Designing a minibinder against a Deinococcus DUF1795 protein

The target is a DUF1795 domain-containing protein from Deinococcus. Its binding site spans a helical stretch, the face of several strands and the loops around them.

Target sequence: MKPLFVALLALLGSAQAATFKSKAYPYTLMVPDDWQSKKVPGVDVALAAPSSAGSVPASLNVAVTQVDPALKVTLSDLRALTLKQASEALKNPQLLGEADVKVGGQPGHVLNYLGSEEGVPMHWIQVFTLKGNLAYVLTFATPQASFEQDKKLANQILNSFKIN

The starting binder, 65 residues long: SIIKLLFKKEDKFKTEKEMKEVLKKEYKNNPEFRKFFPDSKELEKNVKELYFLFKTLFRFIPRSV

Predicted complex (target, then binder):
């Protein structure tokens, strides 16, 4: 019984998610512990699943932007800005769905859309919210061919986002 | 919101400097715009933030293929 118990614990331990705790901003996020950080200008964190050369992995980034309250930026404004920027950066963007949802414990919004990047058809899920003087935008991206496999993971990662 | 007002003028700027000139012109000519800023110097303090929101709010991760 001892070898089976140890093997079961080892399997559970190796399948764990890790907590990312931002040093610059008061948020946490849980991602698979085998995801690797990448340096991307303009985001607080960029993380990608392991991949072989030439393949496009699932990825997540968190962008955090200062927003002066005097500007009265709304979730509707963030939606419009996000869709504008997606349409400028992607080929054949297509909005699949959207909803108002809680994000990091705050009122927020989710966008689900398609769009090709560098010749690869991708599925994009973005969530965003406002708290204090900050706008938080999380972007999950994966090849369209991988989305059915990655769908539950995307939701788990995005739902783990908390602002303290 | 100021973002909605700026969408009406988005074809008038591609750079931060051009956005600054658009903001100055709107501040001078548009009473709705002035509601957001009691002083034109407050407007200019926010140019970088507004430009970032409009051009660089989020990132895609660059890919090599």
């Amino acid at each position: 019984m001892k070898p089976l118990f140890v093997a079961l614990l080892a399997l559970l331990g190796s399948a764990q998610a890790a907590t990312f705790k931002s040093k610059a901003y008061p948020y946490t996020l849980m991602v698979p512990d085998d995801w690797q950080s990448k340096k991307v200008p303009g985001v607080d964190v960029a993380l990608a699943a392991p991949s072989s050369a030439g393949s496009v992995p699932a990825s997540l980034n968190v962008a955090v932007t200062q927003v002066d309250p005097a500007l009265k930026v709304t979730l509707s404004d963030l939606r419009a800005l996000t869709l504008k920027q997606a349409s400028e950066a992607l080929k054949n963007p297509q909005l699949l769905g959207e909803a108002d949802v809680k994000v990091g414990g705050q009122p927020g919004h989710v966008l689900n859309y398609l769009g090709s990047e560098e010749g690869v058809p991708m599925h994009w899920i973005q969530v965003f919210t406002l708290k204090g003087n900050l706008a938080y935008v999380l972007t999950f991206a994966t090849p369209q061919a991988s989305f059915e496999q990655d769908k539950k993971l995307a939701n788990q990662i995005l739902n783990s986002f908390k602002i303290n | 919101s100021i973002i909605k007002l700026l969408f009406k003028k988005e074809d008038k700027f591609k750079t931060e400097k051009e956005m600054k000139e658009v903001l100055k012109k709107e501040y001078k000519n548009n009473p709705e715009f002035r509601k957001f800023f009691p002083d034109s110097k407050e407007l200019e303090k926010n140019v970088k933030e507004l430009y970032f929101l409009f051009k660089t709010l989020f990132r895609f991760i660059p890919r090599s293929v």

All structures and binding changes here are a model's predictions, not measurements. Each design makes replacements in the incumbent, the best binder so far, and they carry forward only if it takes the incumbent's place.

What happens when the binder takes K55Q and S64K? Computed binding goes down. K55 only grazed target Q85, and S64 had no steady partner. The model cannot place this variant reliably, and such sparse contacts do not explain why.

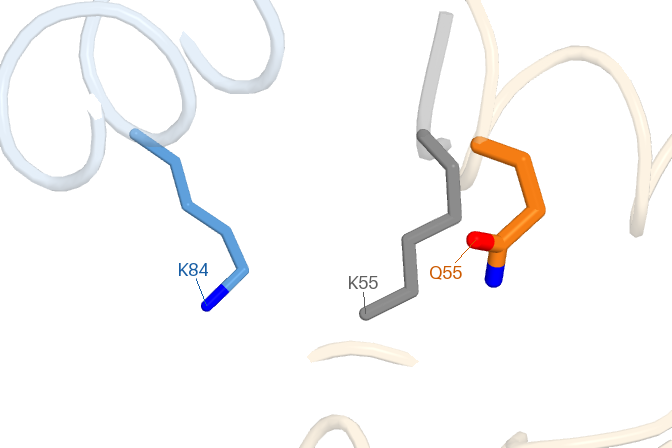
K55Q near target K84, with the old side chain gray, the new one orange and the target blue. Each close-up shows one of several predicted models, with close polar atoms joined by dashes; the discussion ignores those that don't recur across predictions.

How do L50A and F58M fare? The pair is predicted to be damaging, and its pose is uncertain. L50 rested against target L71, while F58 lay among target T82, Q85, A86, Q126 and V137. Either smaller side chain could cost hydrophobic packing.

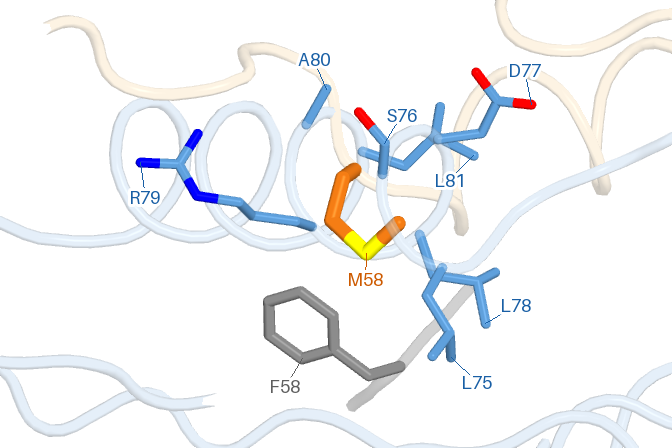
F58M, overlaid on the earlier design's pose, with target residues L75 through L81.

What about L53F alone? Predicted affinity falls. In binder helix 4, L53 touched target T65 and hydrogen-bonded through its backbone to target Q85. An aromatic ring may be too bulky here, though there is no dependable pose to check.

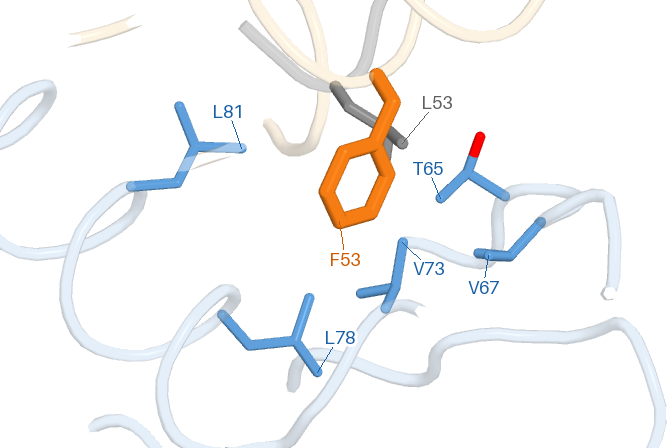
L53F with target T65, V67, V73, L78 and L81.

What follows from I3T with F52L? The modelled interaction gets weaker, with no clear binding position. I3 met target V73, D77 and L81, and F52 met target T65. Polar threonine may suit the first, largely hydrophobic patch poorly, but neither replacement is isolated.

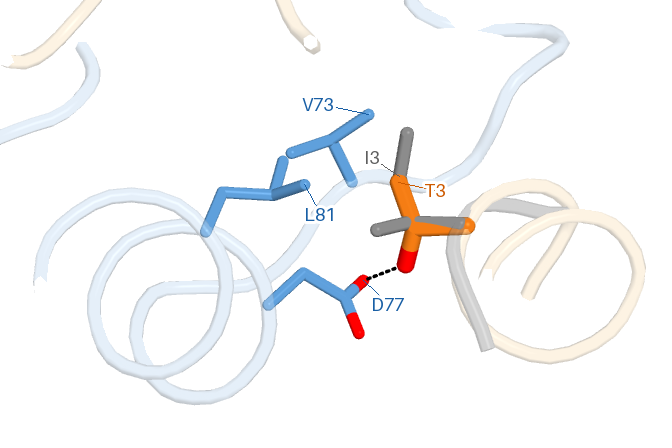
I3T with target V73, D77 and L81.

How does the binder respond to F52E, L53M and F60Y? It is less likely to bind, by the model. F52 and L53 both leaned on target T65, and F60 on target A89, L90, E117 and W124. Two patches change at once, and the unresolved pose cannot show which matters.

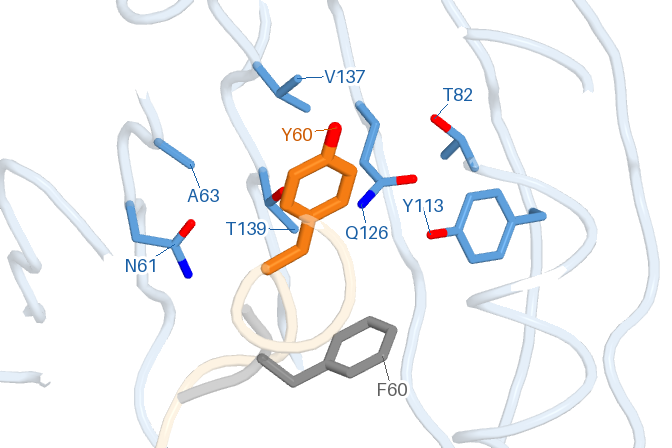
F60Y with target N61, Y113, Q126 and nearby residues.

What does F37L do? It is predicted to be tolerated, and the incumbent stays. Phenylalanine packed against target L71, which leucine only brushes. Binder I2, N46 and L50 also contact that residue in the incumbent, perhaps making the ring dispensable.

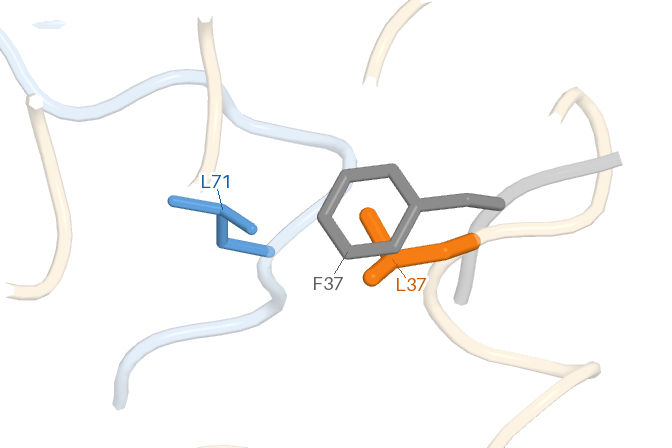
F37L beside target L71.

And L57Q with V65K? Computed binding hardly moves, so neither is kept. Glutamine gives up leucine's contacts with target L81, V137 and Q85 and settles against target T65, while K65 skims target E118. New packing elsewhere, including binder F60 on target Y113, may compensate.

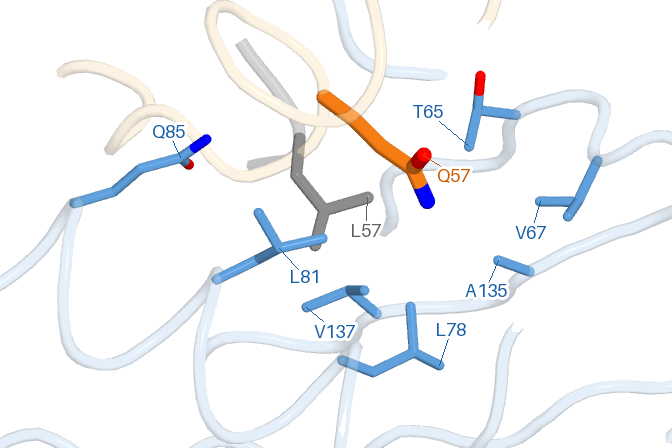
L57Q with target T65, L81, Q85, V137 and their neighbours.

Where do E10D, F37M and L57R lead? Predicted affinity falls. E10 was just within reach of target K84, F37 contacted target L71, and L57 lay against target L81 and V137. Arginine's charge may be unwelcome beside those nonpolar residues, but no trustworthy pose confirms this.

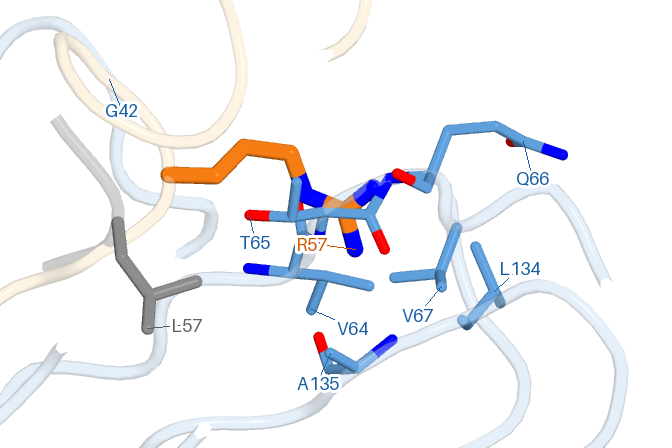
L57R, overlaid on the earlier design's pose, with target G42, T65, V67 and L134 among others.

What is the effect of K55Y? It is predicted to be advantageous, and this design becomes the incumbent. Lysine grazed target Q85, and tyrosine only grazes target K84 and Q85. Nearby packing rearranges, with binder L57 gaining target T65 and binder F58 trading target Q126 for L81. The benefit may come from that rearrangement or from removing a positive charge near target K84.

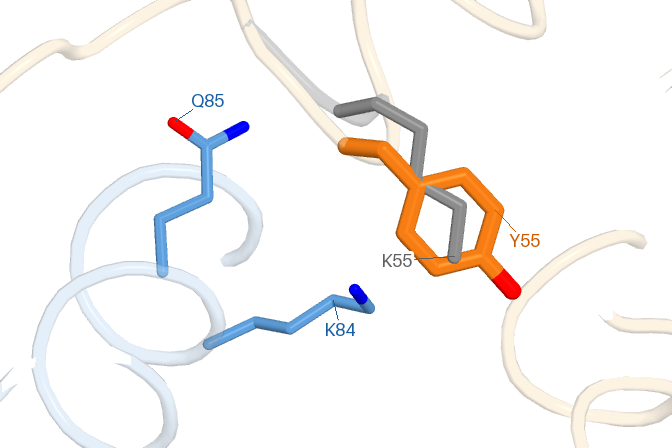
K55Y beside target K84 and Q85.

With Y55 in place, how do F7L, E10L and L53I perform? Computed binding goes down sharply, and no convincing pose emerges. F7 covered target A80, L81 and K84, E10 sat near the like charge of target E88, and the L53 backbone bonded to target Q85. Losing the ring or putting branched isoleucine in the helix might be responsible.

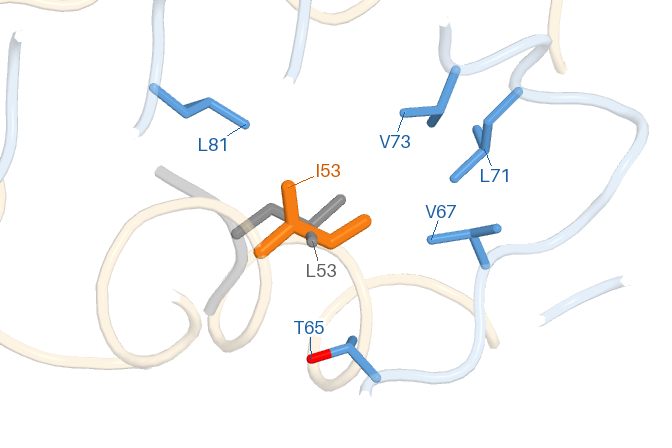
L53I with target T65, V67, L71, V73 and L81.

What comes of F36Y with L57P? The modelled interaction gets much weaker. Position 36 moves from a glancing contact with target A70 to packing against target K72. Position 57 loses target T65 and scarcely reaches target Q85. Proline restricts the backbone and lacks an amide hydrogen, which may distort this binder loop.

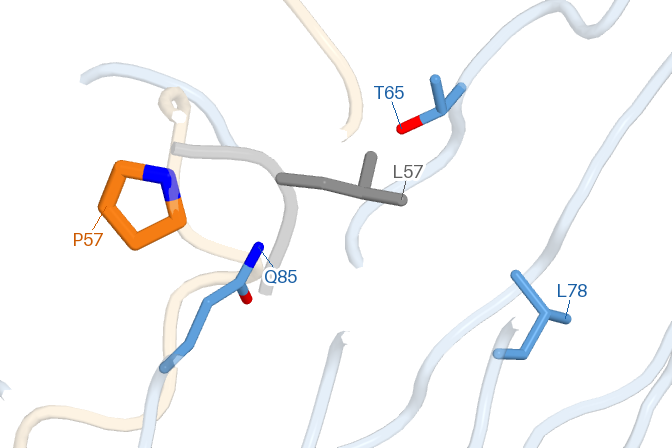
L57P with target T65, L78 and Q85.

How about E10D and V65M? Predicted affinity falls steeply. Aspartate retains the negative charge that sat near target E88, and V65 had no lasting contact. With the new pose uncertain, the size of the loss is unexplained.

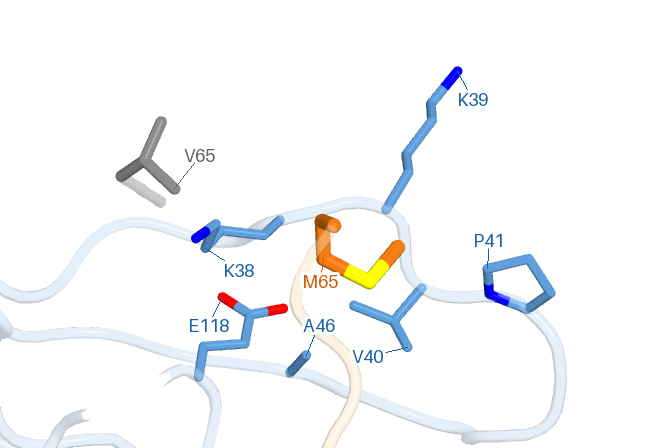
V65M, overlaid on the earlier design's pose, with target K38 through P41, A46 and E118.

What happens with F36Y, E49S and T56G? Computed binding goes up, and all three join the incumbent. Y36 again reaches target K72. S49 gives up glutamate's packing and its hydrogen bond to the target D68 backbone, but also removes a negative charge beside that aspartate. G56 makes a backbone hydrogen bond to target Q85, which threonine only brushed. Less repulsion and a more flexible loop are plausible reasons, though the contributions cannot be separated.

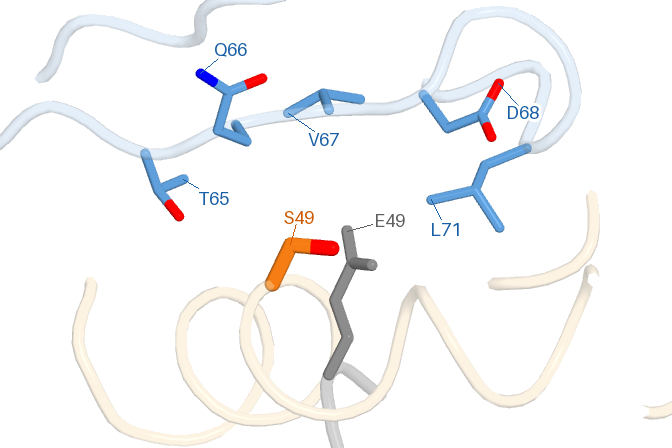
E49S with target T65, Q66, V67, D68 and L71.

What do E10S and F52K do to this binder? The modelled interaction gets stronger, so both carry forward. F52 rested on target A63 and T65. Lysine keeps the T65 contact and hydrogen-bonds to the backbone of target G42 and V64, as its long stem and charged tip allow. S10 loses a salt bridge to target K84, while binder N46 gains a hydrogen bond to target D68. The new bonds may outweigh the losses.

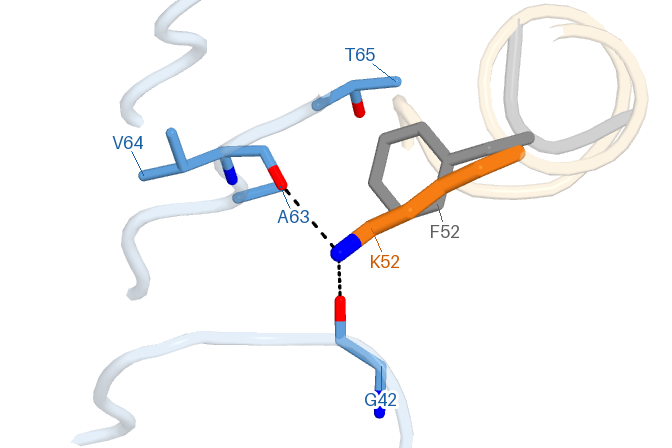
F52K with target G42, A63, V64 and T65.

How do K25E, L57P and F58R compare? The design is less likely to bind, by the model, and its pose shifts. P57 meets target G42 in place of L81, Q85 and V137. R58 makes backbone bonds to target N61 and T139 but abandons the ring's contacts with target A86, A89, L90, Y113 and W124. Binder position 25 has no steady contact either way.

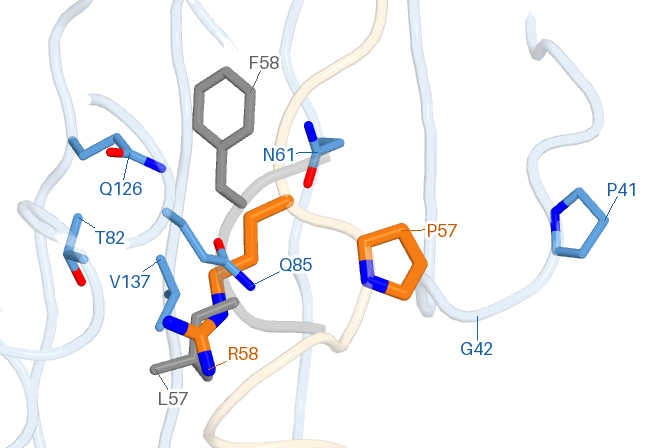
F58R and L57P with target G42, N61, Q85, V137 and surrounding residues.

What does L57P do by itself? It is predicted to be severely damaging. The pose shifts again, and proline lands on target G42, losing leucine's hydrophobic contacts and backbone bond to target Q85. This isolates proline as harmful here, probably through loop shape, since glutamine was tolerated in an earlier pair.

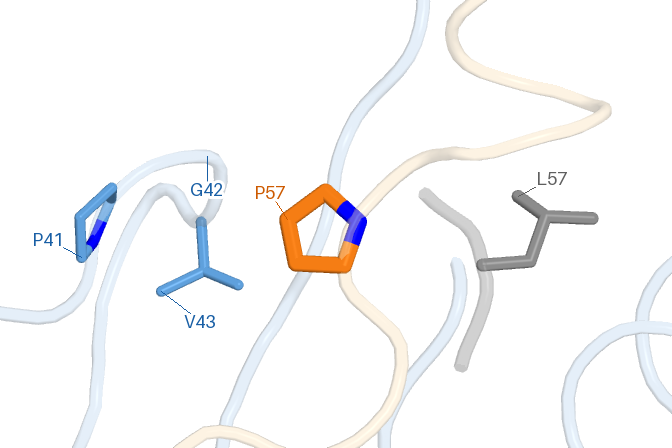
L57P, with the old binder overlaid on the new pose, near target P41, G42 and V43.

And E16D with F58R? Predicted affinity falls. R58 keeps the backbone bond to target Q85 and adds a salt bridge to target E117, but loses target A89, L90, Y113 and W124. Binder position 16 has no steady contact, so the likely lesson is that the salt bridge cannot replace the aromatic packing.

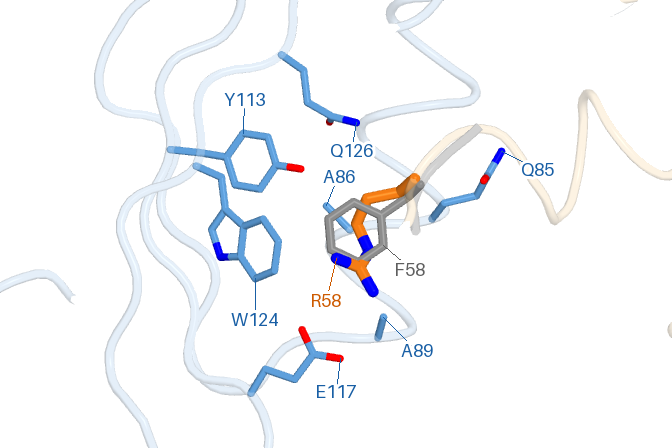
F58R with target Q85, A86, A89, Y113, E117, W124 and Q126.

What results from L57P, F60E and R63K? Computed binding goes down. P57 moves to target A63, E60 leaves target E117 and W124 for P41, and K63 swaps target V56 for a salt bridge to target E118. Binder G56 also loses its bond to target Q85. Proline is the leading suspect, given its effect alone.

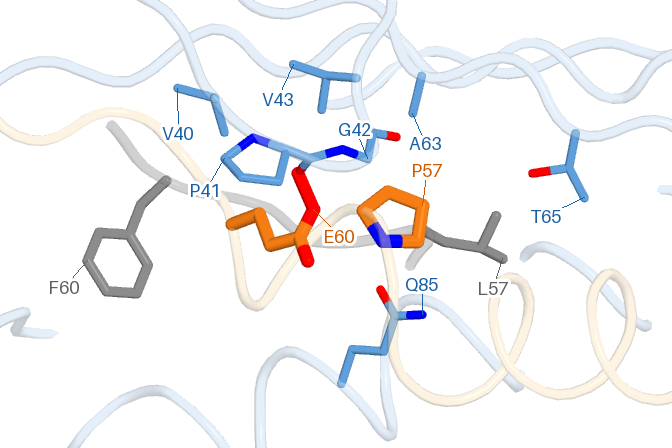
L57P and F60E with target V40 through V43, A63, T65 and Q85.

How do F7M and F60E turn out? Predicted affinity is about level, and the incumbent stays. M7 holds target A80 and L81 but loses K84. E60 loses target W124 and sits near the like charges of target E117 and E118. The contacts do not explain why this costs so little.

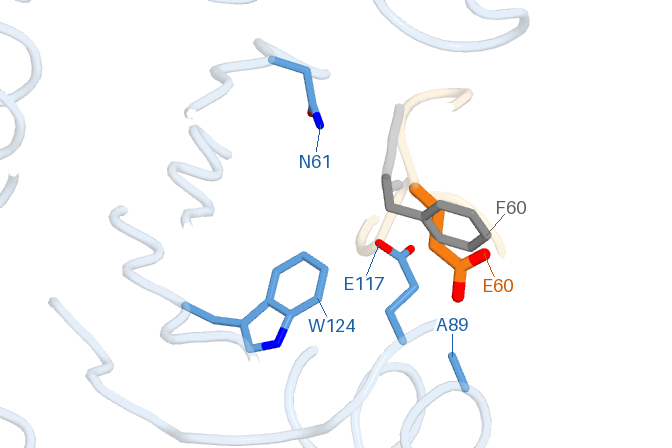
F60E with target N61, A89, E117 and W124.

The best design overall carries E10S, F36Y, E49S, F52K, K55Y and G56 in place of T56. Its predicted binding is far stronger than the start's, and its interface is modelled with confidence.

Final sequence: SIIKLLFKKSDKFKTEKEMKEVLKKEYKNNPEFRKYFPDSKELEKNVKSLYKLFYGLFRFIPRSV

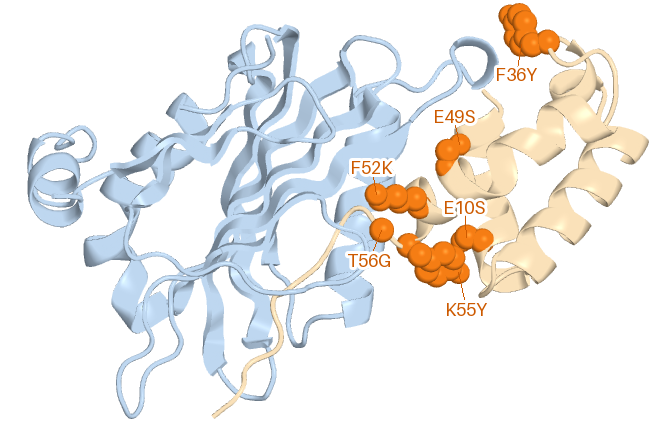
The final complex, with the target pale blue, the binder pale orange and side chains that differ from the start as orange spheres.

The predictions favor a binder with hydrophobic cover for the target's helical stretch: I2 and L50 on target L71, and F7 and F54 on target L81. They also favor a loop that presents leucine at 57 to target L81 and V137, and phenylalanine at 58 to target A89, L90, Y113 and W124. The binder backbone at 53, 54 and 56 through 58 supplies hydrogen bonds to target Q85.

Around this core, tyrosine at binder position 55 is favored on its own. Lysine at 52, serine at 10 and 49, glycine at 56 and tyrosine at 36 are supported only in combination, while positions 37 and 60 appear more forgiving. The predictions argue against proline at 57, phenylalanine at 53 and, less directly, arginine at 58.